Fitting a nanobody to a helical face of a mycobacterial antitermination regulator

The chemical problem at this site is that greasy and charged side chains share one helical surface. The target, a transcription antitermination regulator from Mycobacterium, presents leucine, isoleucine, valine and methionine among glutamates and arginines, so a binder has to cover the first group while accommodating the second.

Target sequence: MTQAHGYRPGEHRSRREIDLAIGVLMGVRRCSAQEALEVLVEAMRASGVGLGGVSRSLLSVISGDVEPTAACAAVAHWNAVLGLPSGRGC

Starting nanobody: QVQLVESGGGLVQAGGSLRLSCAASGSIDIILIMGWYRQAPGKQRELVATIDLSGRIDYADSVKGRFTISRDNAKNTVYLQMNSLKPEDTAVYYCRHLFLQDGGDIDYWGQGTQVTVSS

Co-folded model of the target and the binder:
Amino acid sequence: MTQAHGYRPGEHRSRREIDLAIGVLMGVRRCSAQEALEVLVEAMRASGVGLGGVSRSLLSVISGDVEPTAACAAVAHWNAVLGLPSGRGC
Amino acid sequence: QVQLVESGGGLVQAGGSLRLSCAASGSIDIILIMGWYRQAPGKQRELVATIDLSGRIDYADSVKGRFTISRDNAKNTVYLQMNSLKPEDTAVYYCRHLFLQDGGDIDYWGQGTQVTVSS
């Protein structure tokens, strides 16, 4: 038997996406988790988008599947900071 | 639980100085942003100053050159040195910290401290 993972108390979509974004930045920048978090907070301040939003936007930019949303400032931030070509849709 | 403990408010003459302190205690994971906001009667709460985990500081234009934010990371304490106070600085000043915890990012606010600047 495996654990019944259909119910997951404490599943927090915002925290999960933040942790994924940290991992991505650690890989891309070859930096520590603390340094990756600093990059996310700077993105938050520079774009005016909350921490969850900048995290989701990073994941979208890296995957190449940018969603049409009110997160255009965050997408623009990541494209500029990471030197990535503009994705779809802003 | 996290508690924010504020001190340093009071009554001061115009041109005077006050120093506010806000200490965070309790089960603290990661502090992302520390800062001060204020609210005058009949007005919306406004940002005064923030300092983030990398040490980047932002000030409201109305306080630049007069107010200085600083922190002591060992004590999880943020300070606001307020110089050259004006009657328009009269407000309730709130300490605000943004934390990253297991449930995501969470704001904590202090109870507020009154600063009154008389002419």
């Amino acid at each position: 038997m495996t654990q019944a993972h259909g119910y997951r108390p404490g599943e927090h979509r915002s925290r999960r996406e933040i942790d994924l974004a940290i991992g991505v930045l650690m890989g891309v920048r070859r930096c520590s988790a603390q340094e990756a978090l600093e990059v996310l907070v700077e993105a938050m301040r520079a774009s005016g988008v909350g921490l969850g939003g900048v995290s989701r936007s990073l994941l979208s930019v890296i995957s190449g599947d940018v969603e049409p949303t009110a997160a255009c400032a965050a997408v623009a931030h990541w494209n500029a900071v990471l030197g990535l070509p503009s994705g779809r849709g802003c | 639980q996290v508690q924010l403990v504020e001190s340093g408010g009071g009554l001061v003459q115009a041109g005077g100085s006050l120093r506010l302190s806000c200490a965070a205690s309790g089960s603290i994971d990661i502090i992302l942003i520390m800062g001060w906001y204020r609210q005058a009667p009949g007005k919306q709460r406004e940002l005064v100053a923030t300092i983030d985990l990398s040490g980047r500081i932002d000030y409201a234009d109305s306080v630049k050159g007069r107010f200085t934010i600083s922190r002591d990371n060992a004590k999880n304490t943020v300070y606001l040195q307020m110089n050259s106070l004006k009657p328009e600085d009269t407000a309730v000043y709130y300490c605000r910290h943004l934390f990253l915890q297991d449930g995501g990012d969470i704001d904590y606010w202090g109870q507020g401290t009154q600063v009154t600047v008389s002419s």

Numbering runs sequentially along each chain and follows no antibody scheme. All structures and binding outcomes here are computed, with no experiment behind them.

In the starting model, the binder's CDR1 lays I30, L32 and I33 over target L37 and V41. CDR2 adds L53 to that patch, sets S54 against target E38, and forms salt bridges from D52 and D58 to target R45 and from R56 to target E42. CDR3 reaches target R15, I18, L37, M44 and L51. Each trial modifies the working design, the best so far, and is compared with it. Substitutions always refer to the binder.

Trial 1 combines L98->F and Q101->R, and predicted binding is greatly diminished. L98 ordinarily rests on target M44, while the backbone of Q101 hydrogen-bonds to target R15. The variant cannot be placed reliably. A crowded ring or a positive charge near R15 could be responsible, but the pair does not separate them.

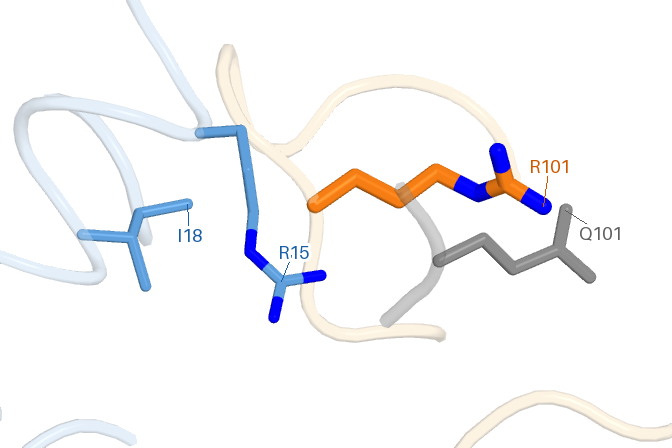
Q101->R overlaid on the earlier complex near target R15 and I18, with the old side chain gray, the new one orange and target residues blue, as in all close-ups. Each close-up shows one of several predicted models, with close polar atoms joined by dashes; the description keeps to bonds found in a majority of the models.

Trial 2 makes R56->S, and the binder is likely looser than the working design. Besides its salt bridge, the arginine lies against target E42 and R45, despite sharing a charge with the latter. Serine gives no dependable model, and is probably too short to cover that surface.

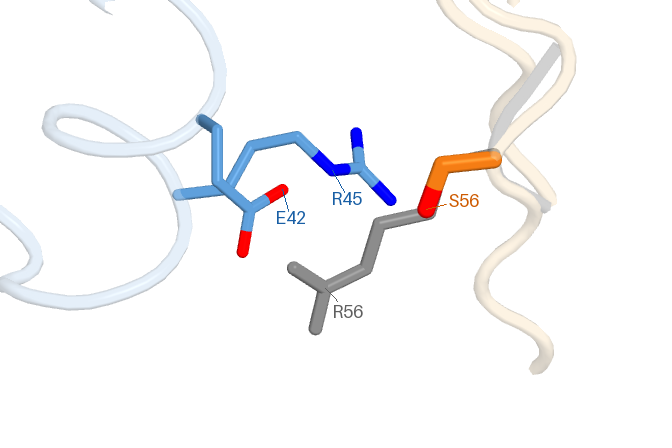
R56->S overlaid on the earlier complex, with target E42 and R45.

In trial 3, I106->Y probably leaves affinity unaltered. The isoleucine has no persistent partner, whereas tyrosine reaches target Y7, and binder D29 picks up a salt bridge to target R15. These additions bring no net advantage and are not kept.

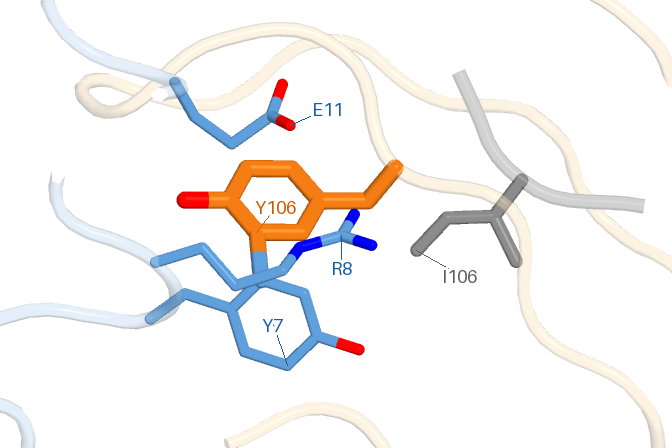
I106->Y with target Y7, R8 and E11.

Trial 4 introduces R56->Q, and the binder is predicted to bind no differently. Glutamine gives up the salt bridge to target E42 but still lies against R45, now without repelling it. The bridge therefore seems dispensable if R45 stays covered. The working design retains arginine.

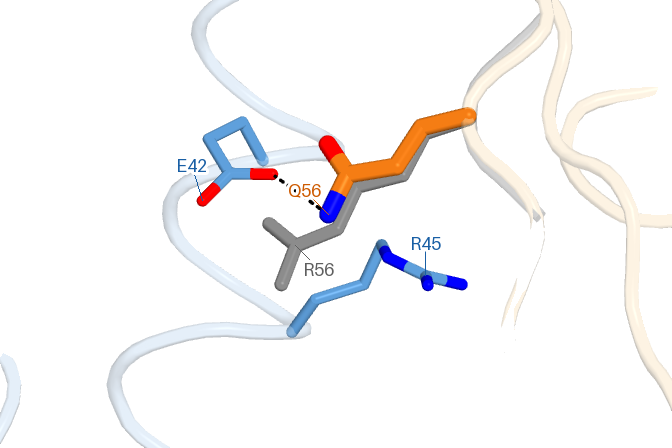
R56->Q with target E42 and R45, the old binder superimposed on the new complex.

Trial 5 pairs I57->V with D105->L, and computed affinity falls steeply. I57 has no regular target contact, while D105 sits against target L51. Leucine might seem the more natural neighbour for L51, yet the variant finds no convincing placement. Either substitution could be at fault.

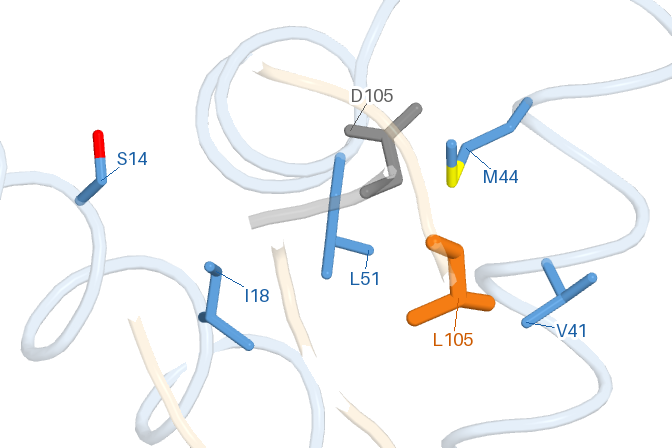
D105->L with target S14, I18, V41, M44 and L51.

Bearing L100->W in trial 6, the binder is expected to bind much less strongly. The leucine nestles among target R15, I18 and L37, touching both helical stretches of the site. With tryptophan the binding geometry becomes uncertain, suggesting that this space cannot take a double ring.

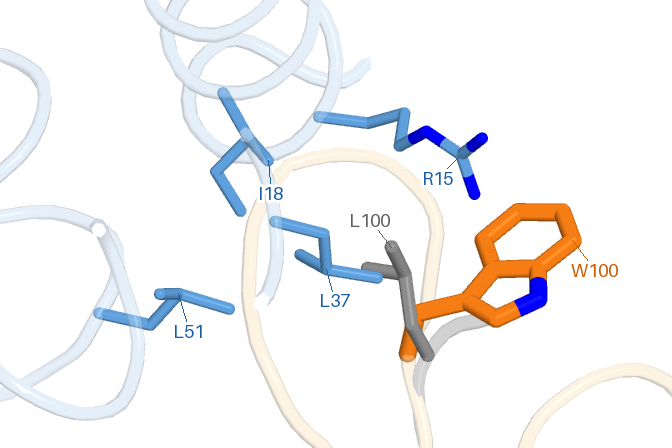
L100->W overlaid on the earlier complex, with target R15, I18, L37 and L51.

With D102->Y in trial 7, modelled binding appears diminished. The aspartate only grazes target R15, and the tyrosine variant has no trustworthy arrangement to inspect. A negative charge near that arginine may be useful even without a close contact.

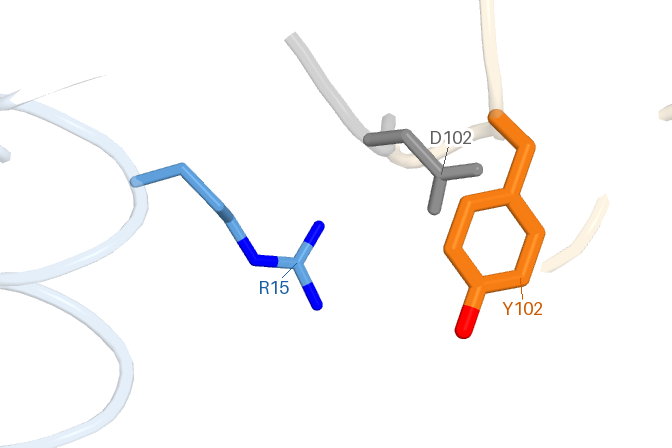
D102->Y overlaid on the earlier complex beside target R15.

Trial 8 makes I33->W, and the binder is likely far looser. Isoleucine presses on target V41, in the middle of the hydrophobic patch. The tryptophan variant does not settle into a clear complex, plausibly because its bulk holds the neighbouring binder residues off the helix.

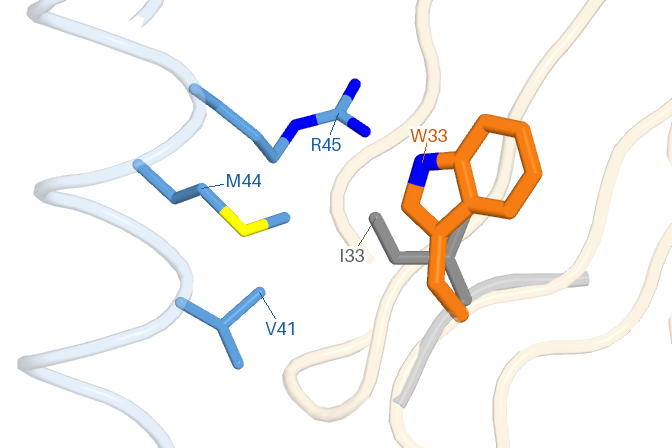
I33->W overlaid on the earlier complex, with target V41, M44 and R45.

In trial 9, L32->Q probably lowers affinity. Leucine spans target L37 and V41, neither of which offers a side-chain hydrogen bond to an amide. No reliable complex emerges, and I infer that leucine's close nonpolar fit is hard to replace.

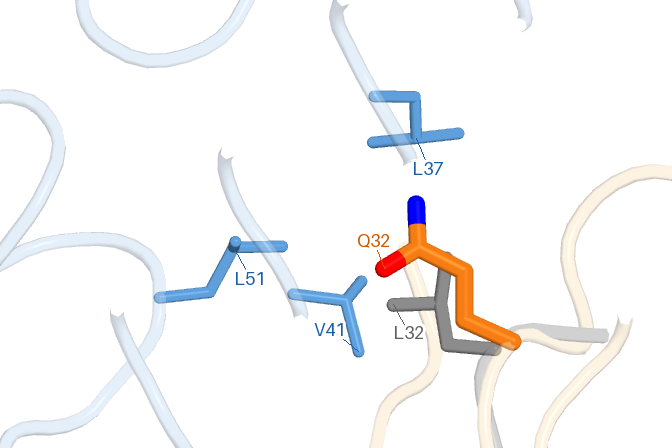
L32->Q overlaid on the earlier complex, with target L37, V41 and L51.

Trial 10 introduces G103->D, which is predicted to make the binder bind better. Glycine brushes target H12 and R15, and aspartate extends that light contact to R13 and S14. No salt bridge appears, so the contacts explain little. Attraction to this arginine-rich stretch or a less flexible CDR3 might contribute. D103 joins the working design.

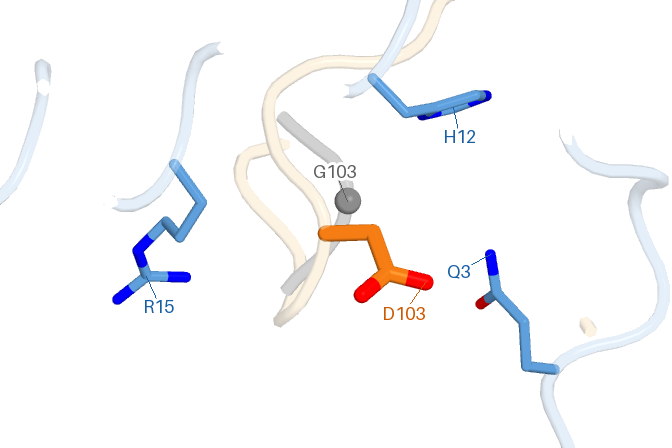
G103->D with target Q3, H12 and R15, the old binder superimposed on the new complex.

Trial 11 makes R56->Y, and computed affinity rises. Tyrosine loses the salt bridge to target E42 but keeps the packing against R45 and removes the opposition of like charges. An aromatic ring offers arginine a broad, electron-rich face, which may explain why it improves on the starting residue where glutamine only matches it. Y56 is carried forward.

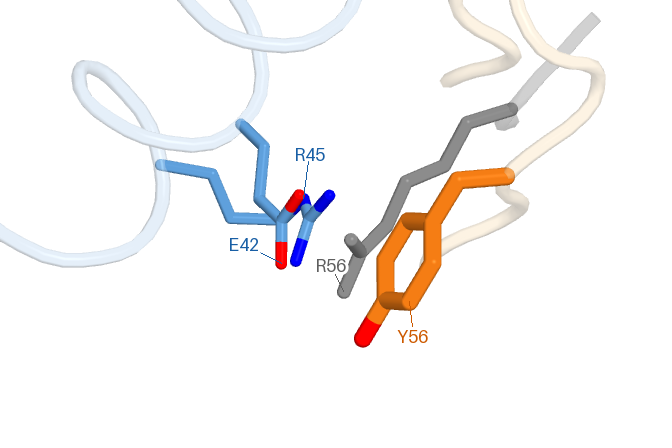
R56->Y with target E42 and R45.

Bearing D107->H and Y108->V in trial 12, the binder is expected to bind more strongly. Neither position holds a steady target contact before or after. Binder L98, however, regains its contact with target M44, which had lapsed in the working design. The effect may be indirect, through the way the base of CDR3 sets the loop, and cannot be assigned to either substitution alone. Both are kept.

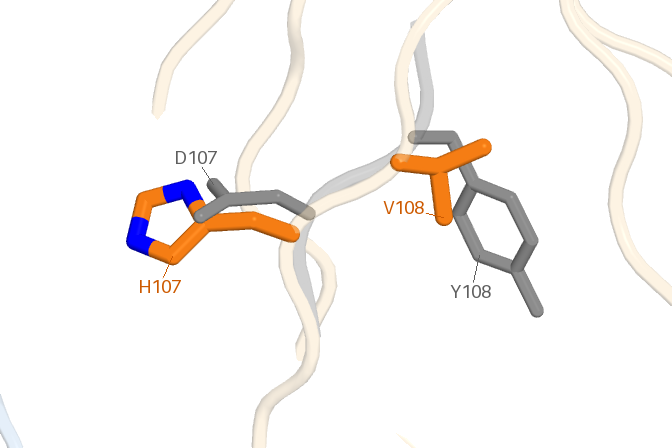
D107->H and Y108->V, with no target residue close enough to be drawn.

With L32->F in trial 13, predicted binding is reduced. The ring keeps target L37 and V41 and also reaches L51, but binder I33 loses V41 and binder L100 loses L37. Phenylalanine seems to extend its reach at its neighbours' expense. Taken with the glutamine result, this suggests that both size and hydrophobicity matter here.

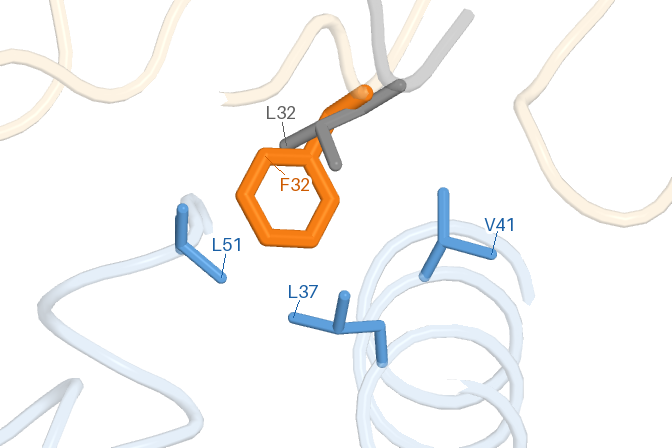
L32->F with target L37, V41 and L51.

Trial 14 makes L100->T, and the binder is likely far looser than the working design. The contacts with target R15, I18 and L37 give way to an ill-defined complex. Threonine is shorter and more polar than leucine and presumably underfills the space that tryptophan seems to overfill.

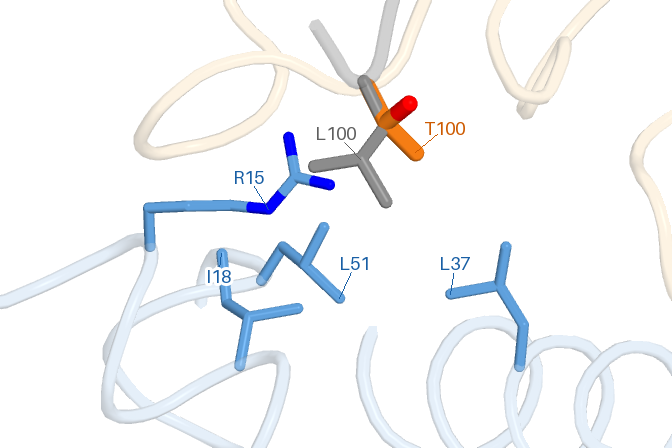
L100->T with target R15, I18, L37 and L51.

In trial 15, D52->Y with L53->Y probably lowers affinity. Y52 still touches target V41 and lies against R45, but cannot form the aspartate's salt bridge to it. Y53 spreads from target E38 and V41 to Q34 and L37, while binder I33 comes away from V41. The lost charge pair is a plausible cause, though this trial alone cannot establish it.

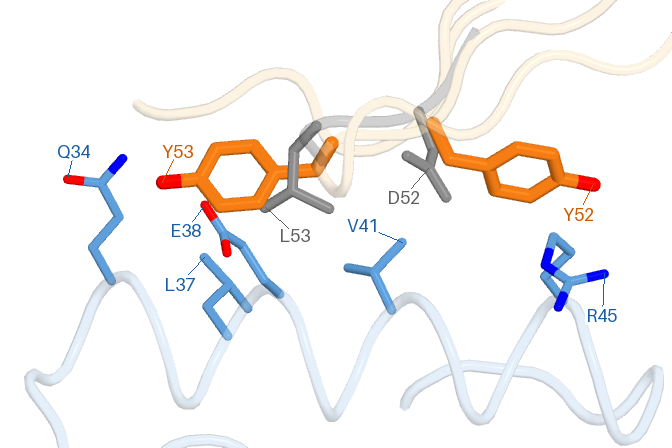
D52->Y and L53->Y with target Q34, L37, E38, V41 and R45, the old binder superimposed on the new complex.

Trial 16 combines I33->F and S54->R, and the binder is predicted to bind far worse. F33 adds target M44 to its V41 contact. R54 stays against target E38 and gains a salt bridge to E42, but brings positive charge close to R45. The binder also shifts on the target. Crowding at position 33 would agree with the tryptophan result, although charge repulsion may share the blame.

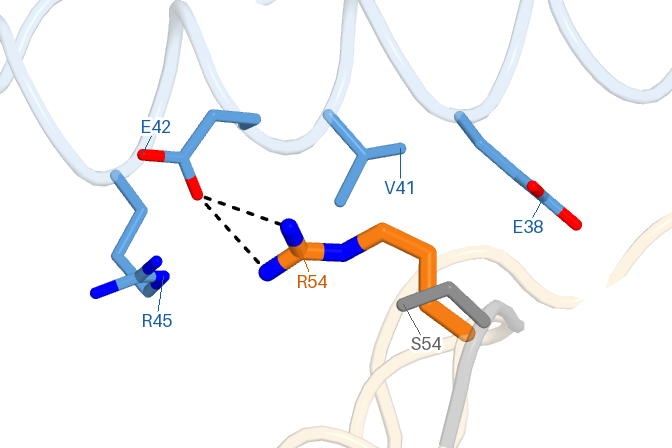
S54->R with target E38, V41, E42 and R45.

Trial 17 makes Y56->S, and computed affinity falls. Tyrosine covers target R45, whereas serine holds no lasting contact. Since neither is charged, removing the original arginine's repulsion is apparently not enough: the side chain also has to reach R45.

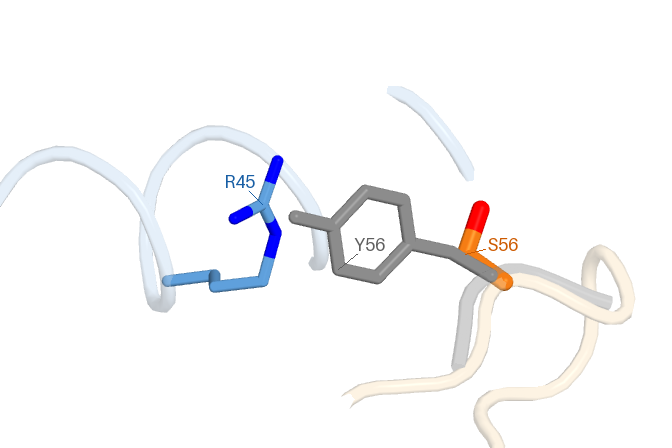
Y56->S beside target R45.

Bearing L53->Y alone in trial 18, the binder is expected to bind about as strongly as before. Tyrosine again adds target Q34 and L37 to E38 and V41, while binder I33 loses V41 and binder L98 loses M44. The gains and losses seem to cancel, and leucine stays. This points to D52->Y as the damaging substitution in trial 15, at least alongside Y53.

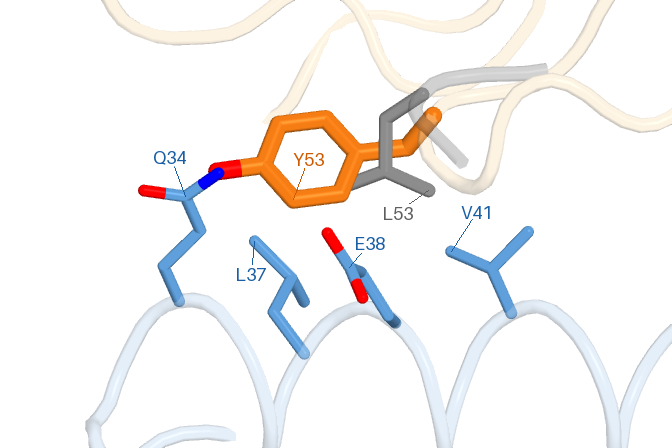
L53->Y with target Q34, L37, E38 and V41, the old binder superimposed on the new complex.

With I30->L and D102->I in trial 19, modelled binding appears diminished. Firm packing on target L37 dwindles to a glancing touch from L30, I102 skims target R15 much as aspartate does, and the binder moves on the target. Poorer fit at position 30 or the loss of charge at 102 could account for it.

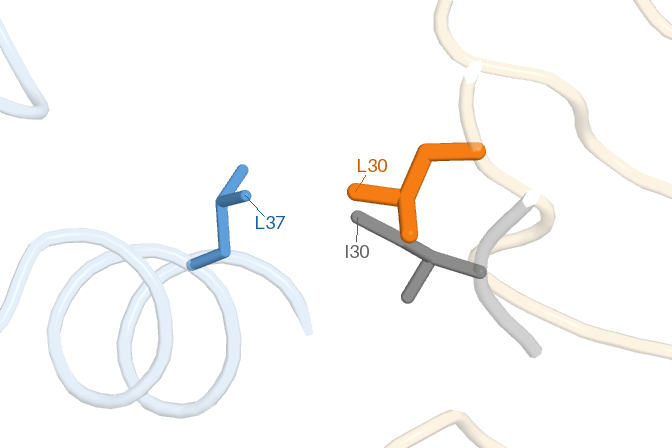
I30->L beside target L37.

The best design overall is the one from trial 12, carrying R56->Y, G103->D, D107->H and Y108->V. Its interface is modelled with confidence, and its predicted binding is far better than that of the starting nanobody.

Final nanobody: QVQLVESGGGLVQAGGSLRLSCAASGSIDIILIMGWYRQAPGKQRELVATIDLSGYIDYADSVKGRFTISRDNAKNTVYLQMNSLKPEDTAVYYCRHLFLQDDGDIHVWGQGTQVTVSS

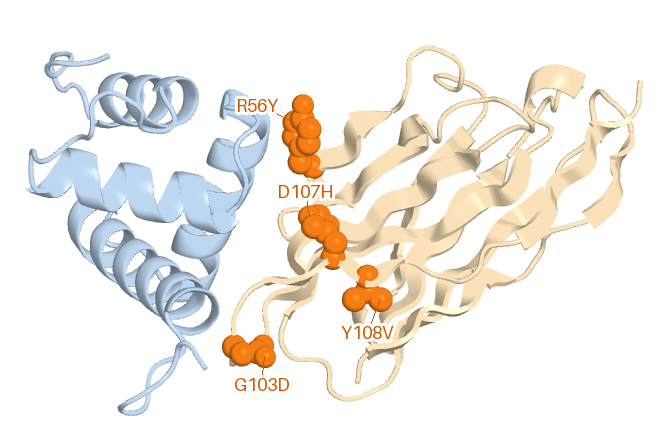
The final complex, with the target pale blue, the binder pale orange and the side chains that differ from the start as orange spheres.

What the predictions favor on this target is a close-fitting aliphatic core. Binder I30, L32, I33 and L53 cover target L37 and V41, L100 fits among target R15, I18 and L37, and L98 meets target M44. Leucine does best of the residues tried at 32 and 100, and isoleucine at 33. Aromatic rings are disfavored at these three positions, as are polar replacements at 32 and 100. Position 53 tolerates tyrosine without gaining from it.

Around that core, the predictions favor catering to the target's arginines. Target R45 is best served by an aspartate at binder position 52 and a tyrosine at 56, where serine seems too short and the salt bridge to target E42 is expendable. Near target R15, they favor keeping the backbone hydrogen bond from Q101 and aspartates at 102 and 103, even though D103 ends up near target E11. H107 and V108 are favored together, away from the interface. New positive charge near either arginine is suspect, though it appears only in paired substitutions, and so is any larger side chain that gains contacts by displacing those of its neighbours.